Fitting an antibody to a helical surface of mixed chemistry

A surface that mixes tryptophans and leucine with arginines and acids poses a double problem. A binder must cover the nonpolar patches while leaving nearby charges either paired or in water. Our example is a retrotransposon gag domain-containing protein from the NPAAA clade, possibly just one domain of it, and the binder is an antibody Fv.

Target sequence: MKLDVPRFDGADLDDWLFRIEAYFDYYGTPPDTRLQIVSFHLEGRAGAWFQWAKRNDLFFNWPSFITAVKHRFDPNVYEDYEGNLSKLT

Starting antibody: VH: QVQLQQSGPEDVKPGASVKISCKASGYSLSDFFYLSNWVKQSPGKGLEWLAHILDGIGSRYNPSLKSRATLTVDKSSSTVYLELRSLTSEDSSVYYCARTLFDDDEDLYDYWGQGTTVTVSS VL: DIVMTQTPSSLPVSLGDQASISCRSSQSLQYNDGTSYLEWYLQKPGQSPKLLIYKASNRASGVPDRFSGSGSGTDFTLKISRVEAEDLGIYYCFQDLGPPTTFGAGTKLELK

Here is the predicted structure of the unmutated complex.
Amino acid sequence: MKLDVPRFDGADLDDWLFRIEAYFDYYGTPPDTRLQIVSFHLEGRAGAWFQWAKRNDLFFNWPSFITAVKHRFDPNVYEDYEGNLSKLT
Amino acid sequence: QVQLQQSGPEDVKPGASVKISCKASGYSLSDFFYLSNWVKQSPGKGLEWLAHILDGIGSRYNPSLKSRATLTVDKSSSTVYLELRSLTSEDSSVYYCARTLFDDDEDLYDYWGQGTTVTVSS
Amino acid sequence: DIVMTQTPSSLPVSLGDQASISCRSSQSLQYNDGTSYLEWYLQKPGQSPKLLIYKASNRASGVPDRFSGSGSGTDFTLKISRVEAEDLGIYYCFQDLGPPTTFGAGTKLELK
């Protein structure tokens, strides 16, 4: 069975995280190739952010990419007036 | 409110090293949407980008530095450091730190420190 | 490195004049997203540079609408419709397409 790579535009982070980890688990994708595959399936704000990083010669690995995505696109996290990240509870 | 506060003036001898600092307040250096930069301004010359760093990810340096510079971040003090080694009189300049913010509508230098004067004299 | 050529190097004006500053890059500043990554900065005497224009034509927050940027690719222009005393200083264009990012040599806007 051939699974499609889940697309990510910055919305529905928890759903996307579940689906992308399931995809890589199903195919046994090595961690060092995961980001390359995902990068072709980033859209919207997530795609723009990733291209900004590439334009600045900033290269994530899979763990740092996942950390960054969780910090910035989690709908329960917001930036307060002073730029601090906070979590809605 | 966002502020970038730099360390004070440095007077050093040729061949020495200097480590200048930029303390960030009003935001987290660990946020992957904020890029820290260093920019040099020589007397009578324009501006030259030196380097940038995204904490936890990496850094890039202007080749003009000839590998004489190192950027580091201290998360606990919210401070970015620029170390310059093997200084010459050509390194006598004002050094600015500046923040680039990624946003769909703004990914630009939106805050600058006050500048740090480095004087290299024999 | 992308070379940024500004003209003129000095621009004497009277208050109320229109001013125009040119910036030309040695290669296109357009990225694959269609955006030209060109910025304009003003550095007033004794101050750090301040952003005026980003992505060639967008005014930064708090910048008066007498400042306008135009152009794409390799040729860019900053215009000031009516120069005020607070506008005096050195103007720099800057390419943010990628490292090493580079500035123009500057244009000094000064009173006649």

All structures and outcomes here are model predictions, and none has been checked by experiment. Antibody residues carry H: for heavy or L: for light and are numbered sequentially along each chain; unprefixed residues belong to the target. Each variant is built on the best design so far, the incumbent, and compared with it.

We begin with H:Asp107Lys + L:Tyr31Trp + L:Tyr37Glu. The aspartate has no steady contact, both tyrosines rest against Arg55, and L:Tyr31 hydrogen-bonds to Gln51. The variant is predicted to bind worse. The tryptophan packs but loses the hydrogen bond, the glutamate finds no partner, and the lysine lies against Trp52 and Arg55. Exchanging a ring for a like charge beside Arg55 is a plausible cost.

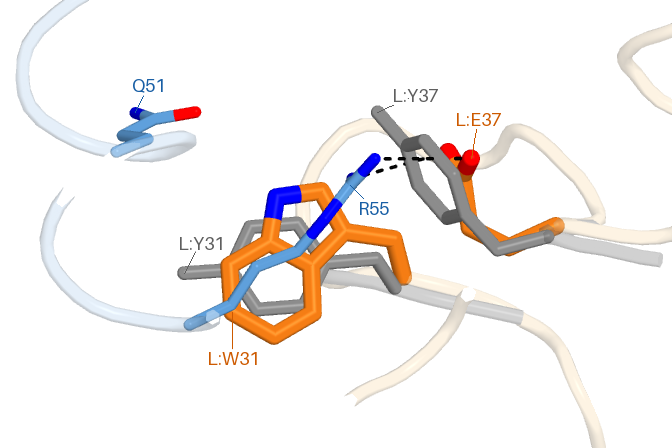
L:Tyr31Trp and L:Tyr37Glu near Gln51 and Arg55, with old side chains gray, new ones orange and target residues blue. Each close-up shows one of several predicted models, with close polar atoms joined by dashes; the text counts only contacts that most of the models share.

In H:Phe33Glu + H:Ser36Trp + H:Ile57Val, the phenylalanine starts against Trp49, Arg72 and Phe73, the isoleucine against Leu58 and Phe60, and the serine without a partner. This variant ranks higher and becomes the incumbent. The antibody shifts: H:Val57 meets Leu58, Ala68 and His71, and L:Asp96 gains a salt bridge to Arg55. Neither H:Glu33 nor H:Trp36 makes steady contact, so the gain may come from the new seating.

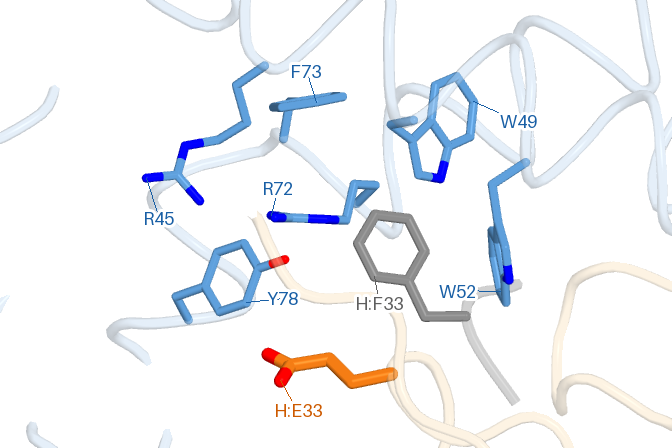
H:Phe33Glu with Arg45, Trp49, Trp52, Arg72, Phe73 and Tyr78.

Next comes H:Phe102Tyr + L:Leu97Gln. The phenylalanine packs against Ala48, Trp49 and Trp52, while the leucine only grazes Arg55. The pair outperforms the incumbent in silico and is carried forward. H:Tyr102 stays against both tryptophans and hydrogen-bonds to the Trp49 backbone, and H:Asp104 gains a salt bridge to Arg72. Since L:Gln97 remains peripheral, the added hydroxyl is the likelier cause, though it is not isolated.

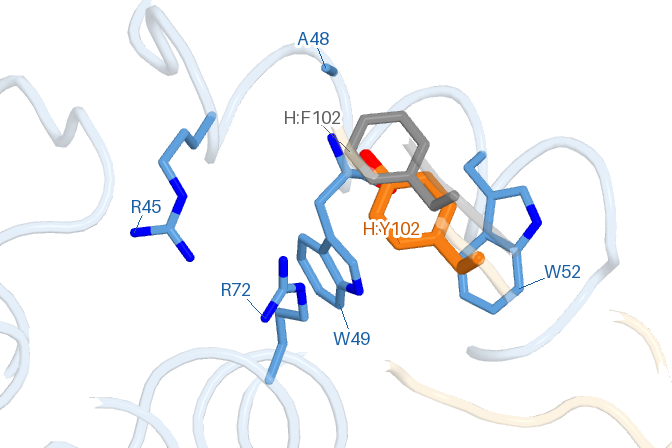
H:Phe102Tyr with Arg45, Ala48, Trp49, Trp52 and Arg72.

H:Tyr102Met + L:Tyr37Gln replaces that ring between the tryptophans along with one on Arg55. The result ranks lower. L:Gln37 packs against Arg55 and even hydrogen-bonds to it, but the methionine holds no steady contact and the binder moves. A flexible chain probably substitutes poorly for a flat ring with a polar tip.

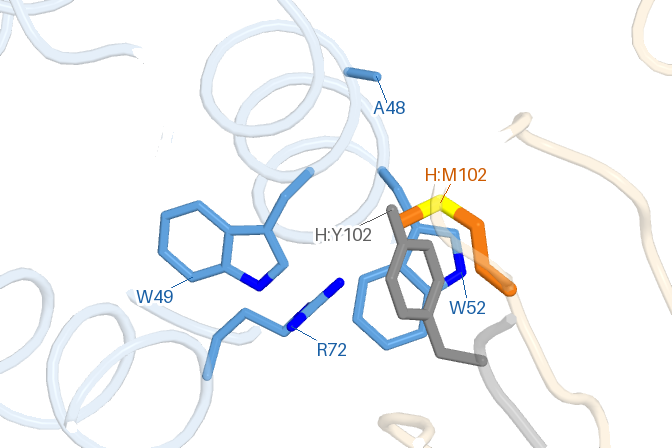
H:Tyr102Met with Ala48, Trp49, Trp52 and Arg72.

L:Gln30Leu + L:Gln97Asn alters one residue with no steady contact and another that brushes Arg55. The ranking is essentially unchanged, and the incumbent stays. The new residues are just as marginal, which suggests that little depends on either side chain.

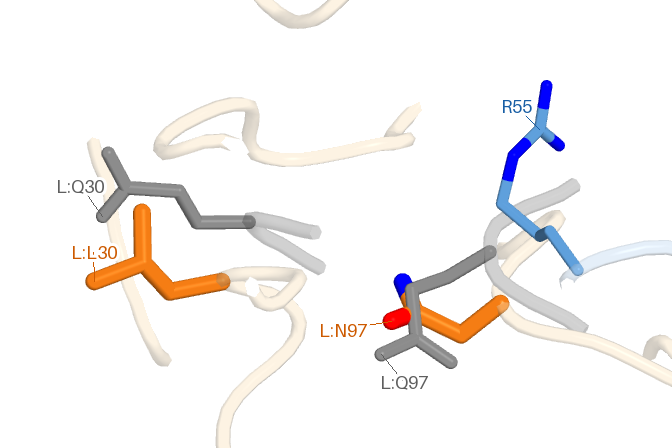
L:Gln97Asn and L:Gln30Leu, shown with Arg55.

Consider H:Glu33Gln + H:Leu54Asn. In the incumbent, the glutamate now hydrogen-bonds to His71 and packs against His71 and Arg72; the leucine touches Trp52, Leu58 and His71. Predicted binding is worse. In a shifted pose, the glutamine loses those contacts and the asparagine keeps only Leu58. Removing a negative charge near arginine and making a nonpolar contact polar could each be responsible.

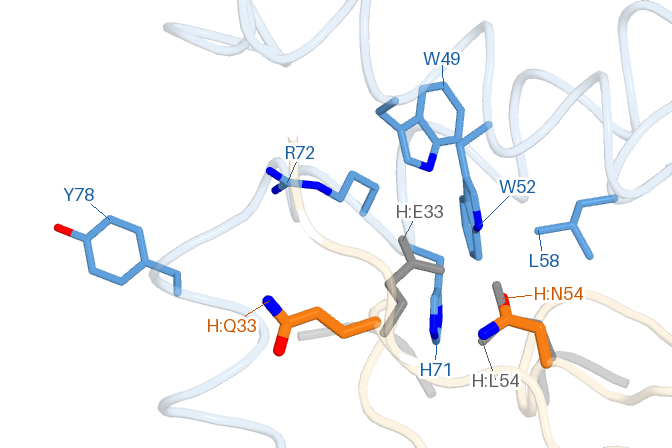
H:Glu33Gln and H:Leu54Asn with Trp49, Trp52, Leu58, His71, Arg72 and Tyr78.

L:Tyr31Phe + L:Tyr37Asn changes both tyrosines lying against Arg55; L:Tyr31 also touches Gln51 and now hydrogen-bonds to the Arg55 backbone. The variant underperforms in silico. The phenylalanine retains only Gln51, and the asparagine scarcely reaches Arg55. Aromatic faces pair well with arginine's flat, charged group, and this variant probably gives up that benefit along with the hydrogen bond.

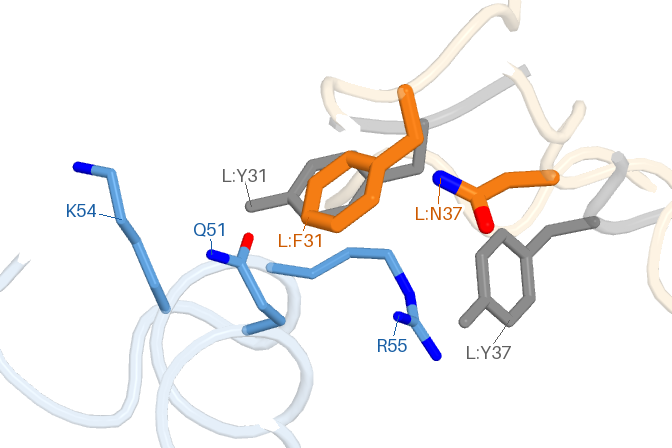
L:Tyr31Phe and L:Tyr37Asn with Gln51, Lys54 and Arg55.

With H:Ser59Lys + L:Asn32His, the serine has no steady partner and the asparagine skims Gln51 and Lys54. The variant ranks about level with the incumbent, which is retained. The lysine engages nothing and the histidine only skims Gln51, as one might expect at the rim of an interface.

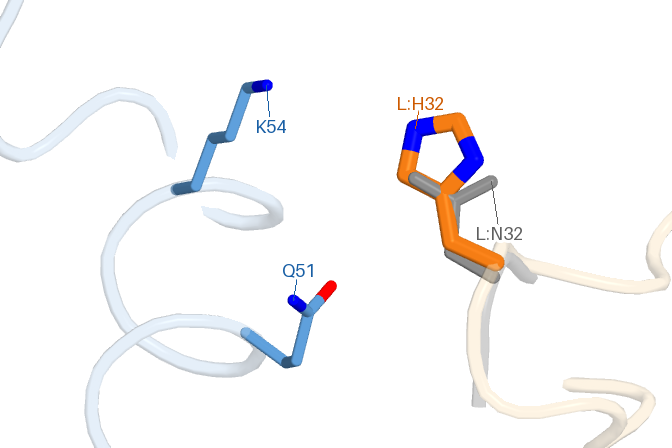
L:Asn32His with Gln51 and Lys54.

H:Tyr102Leu + L:Gly98Arg exchanges the tyrosine on Trp49 and Trp52 and a glycine at the edge of Arg55. It is predicted to bind worse. Leucine still packs against both tryptophans but cannot hydrogen-bond to the Trp49 backbone, so nonpolar contact alone may be insufficient. The new arginine, only just touching Arg55, could also contribute.

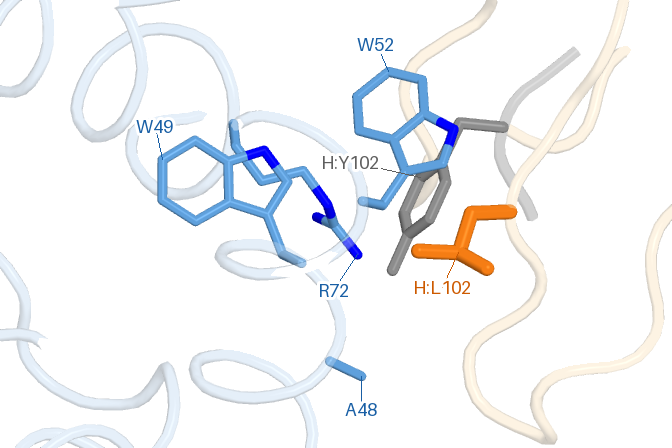
H:Tyr102Leu with Ala48, Trp49, Trp52 and Arg72.

In H:Tyr27Ser + L:Gly98Tyr, the same glycine changes together with a tyrosine that rests on Leu88, near the end of the target chain. The variant ranks far lower. No reliable placement of the antibody emerges, so there are no new contacts to interpret. Lost packing or a disturbed loop at either position is possible.

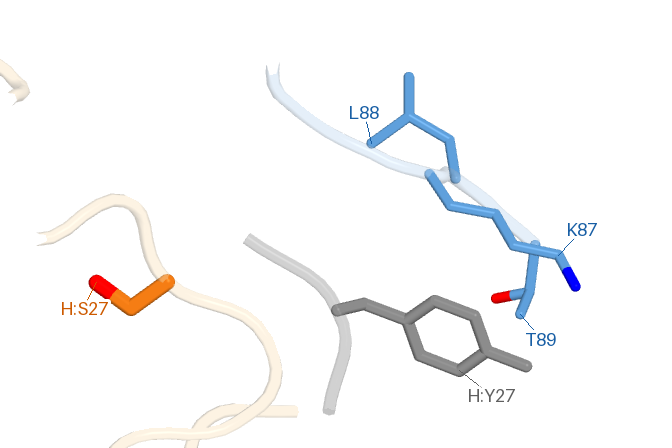
H:Tyr27Ser with Lys87, Leu88 and Thr89, the variant laid onto the earlier design's pose.

H:Val57Leu + L:Asn32Tyr enlarges the valine on Leu58, Ala68 and His71 and the asparagine bordering Gln51 and Lys54. This combination underperforms in silico. The leucine adds Thr67 and the tyrosine stays peripheral, but the binder shifts and H:Tyr102 loses both its packing and its hydrogen bond with Trp49. Extra bulk in one place may unseat a more useful contact elsewhere.

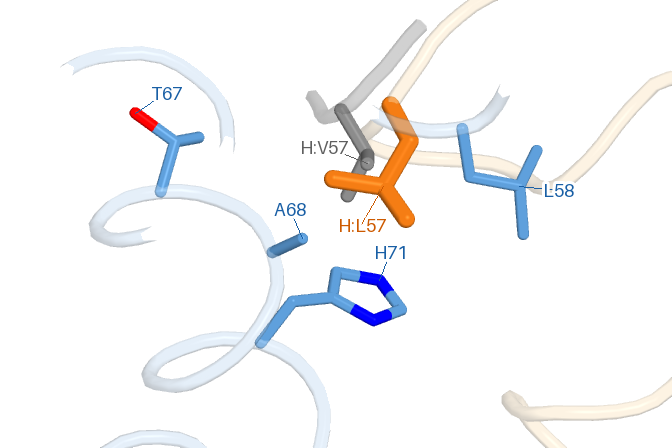
H:Val57Leu with Leu58, Thr67, Ala68 and His71.

H:Ser30Asp + L:Tyr37Gly replaces a serine lacking steady contact and a tyrosine packed against Arg55. It ranks lower. The aspartate sits near the like charge of Glu82, glycine leaves Arg55 without that ring, and the L:Asp96 salt bridge disappears. Both repulsion and a looser hold on Arg55 are reasonable explanations.

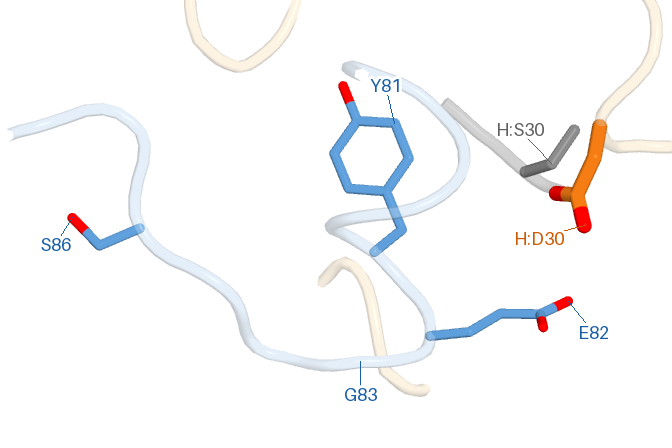
H:Ser30Asp with Tyr81, Glu82, Gly83 and Ser86.

Now take L:Asp96Ser + L:Gly98Gln. The aspartate holds Arg55 through a salt bridge and a hydrogen bond from its own backbone, while the glycine hardly touches it. Predicted binding is about the same, so the incumbent stands. Serine keeps the backbone bond and glutamine remains marginal. The salt bridge seems dispensable here, perhaps because water competes for both charges.

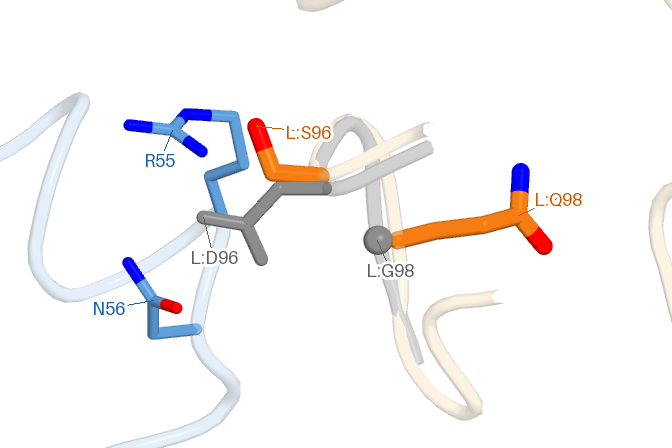
L:Asp96Ser and L:Gly98Gln with Arg55 and Asn56.

H:Gly58Asp + H:Arg60Tyr involves a glycine just reaching Leu58 and an arginine that packs against Asp57 and forms a salt bridge with it. The variant is predicted to bind worse. Tyrosine keeps the packing without the charge pair, and aspartate presses an acid against nonpolar Leu58. The antibody also moves and H:Tyr102 lets go of Trp49, so several causes are plausible.

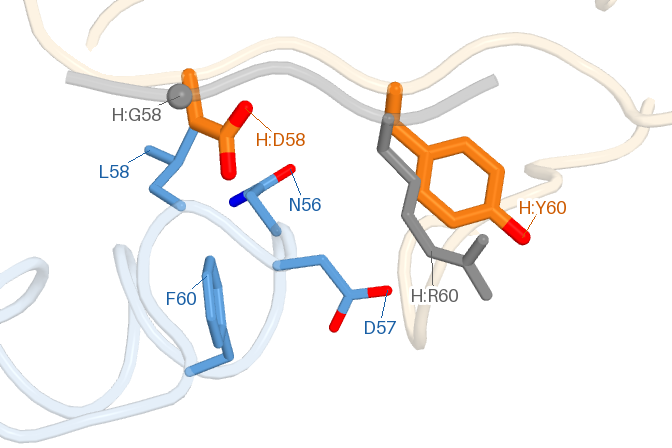
H:Arg60Tyr and H:Gly58Asp with Asn56, Asp57, Leu58 and Phe60.

H:Tyr27Ser + H:Ser59Arg + L:Tyr37Ser changes the tyrosines on Leu88 and Arg55 and a serine without a partner. It underperforms in silico by a wide margin. Neither new serine makes steady contact, the arginine grazes Asp57, and in the altered pose H:Glu33 loses its hydrogen bond to His71. Both large drops share H:Tyr27Ser, which implicates that ring without proving its role.

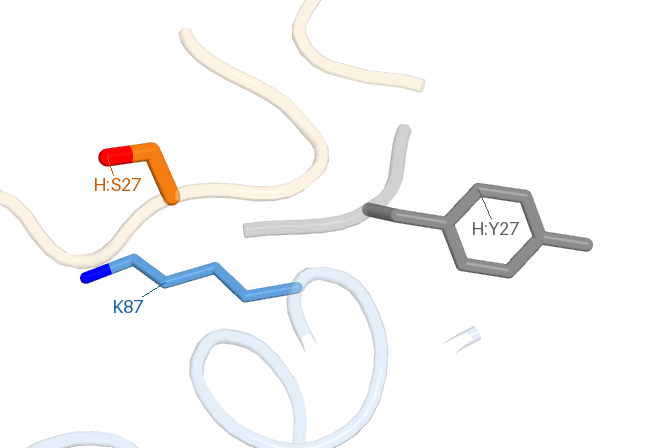
H:Tyr27Ser with Lys87, the old binder laid onto the new pose.

In H:Phe32Val + H:Gly58Ala, the phenylalanine has no steady contact in the incumbent, and the glycine lies at the fringe of Leu58. The variant ranks higher and takes over as incumbent. Alanine packs against Leu58, while valine only brushes Arg72. As the binder shifts, H:Asp31 gains salt bridges to Arg45 and Arg72 and a backbone hydrogen bond to Arg72, although H:Arg60 loses its salt bridge. The added methyl may suit Leu58, and the smaller valine may let its loop settle closer.

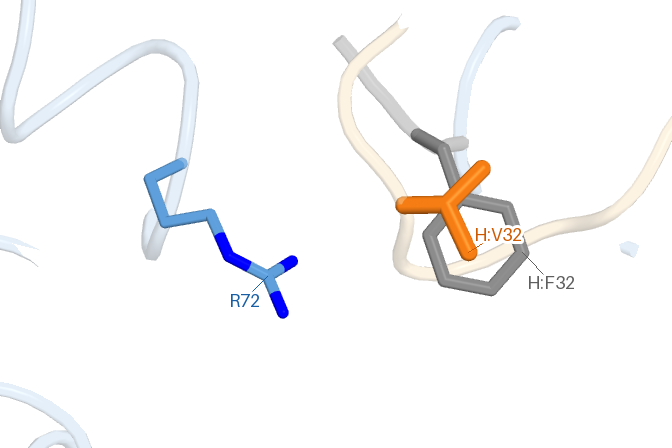
H:Phe32Val with Arg72.

H:Leu29Phe + H:Tyr102Arg + L:Asp33Leu replaces a leucine without steady contact, the tyrosine on Trp49 and Trp52, and an aspartate skimming Gln51. Predicted binding worsens. The phenylalanine reaches Leu85 and the new leucine finds no partner. H:Arg102 makes only a backbone hydrogen bond to Trp52, and the shifted H:Asp31 loses its bonds to both arginines. Giving up the ring for a positive charge on this arginine-rich face is a likely contributor.

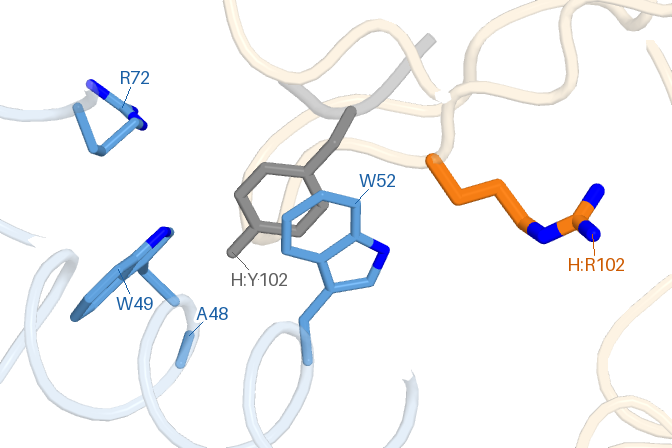
H:Tyr102Arg with Ala48, Trp49, Trp52 and Arg72.

The best design overall carries H:Phe32Val + H:Phe33Glu + H:Ser36Trp + H:Ile57Val + H:Gly58Ala + H:Phe102Tyr + L:Leu97Gln. It is predicted to bind far better than the starting antibody, with a confidently modelled interface.

Its sequence: VH: QVQLQQSGPEDVKPGASVKISCKASGYSLSDVEYLWNWVKQSPGKGLEWLAHILDGVASRYNPSLKSRATLTVDKSSSTVYLELRSLTSEDSSVYYCARTLYDDDEDLYDYWGQGTTVTVSS VL: DIVMTQTPSSLPVSLGDQASISCRSSQSLQYNDGTSYLEWYLQKPGQSPKLLIYKASNRASGVPDRFSGSGSGTDFTLKISRVEAEDLGIYYCFQDQGPPTTFGAGTKLELK

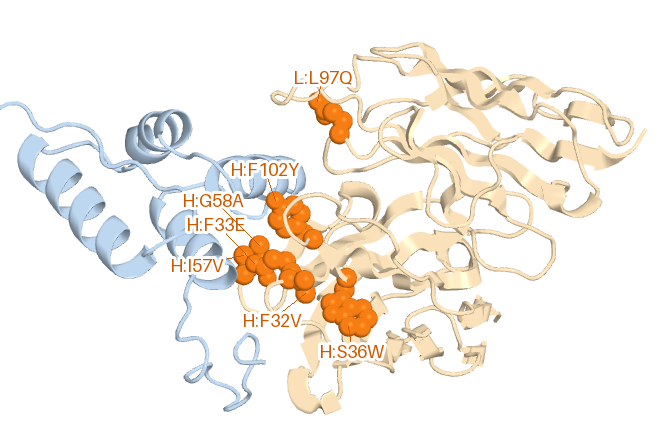
The whole final complex, with the target pale blue, the binder pale orange and side chains that differ from the start as orange spheres.

What does this target want? Because replacements come in groups, individual preferences remain inferences. The predictions favor H:Tyr102 against Trp49 and Trp52, where it offers both a ring and a hydrogen bond. They also favor L:Tyr31 and L:Tyr37 around Arg55; every variant replacing any of these three tyrosines ranks lower. Acids suit the basic patch, with H:Asp31 and H:Asp104 pairing with Arg45 and Arg72, and H:Glu33 hydrogen-bonding to His71.

Across Leu58, Ala68 and His71, the predictions favor modest nonpolar side chains: H:Leu54, H:Val57 and H:Ala58. H:Leu35, H:His52, H:Arg60 and L:Pro99 cover Asn56 and Asp57. L:Asp96 contributes a backbone hydrogen bond to Arg55, but its charge appears optional.

The predictions argue against like charges beside Arg55 or Glu82, polar side chains on Leu58, and added bulk that pulls H:Tyr102 away from Trp49. H:Tyr27 is also best kept, even though it is not among the best design's steady contacts.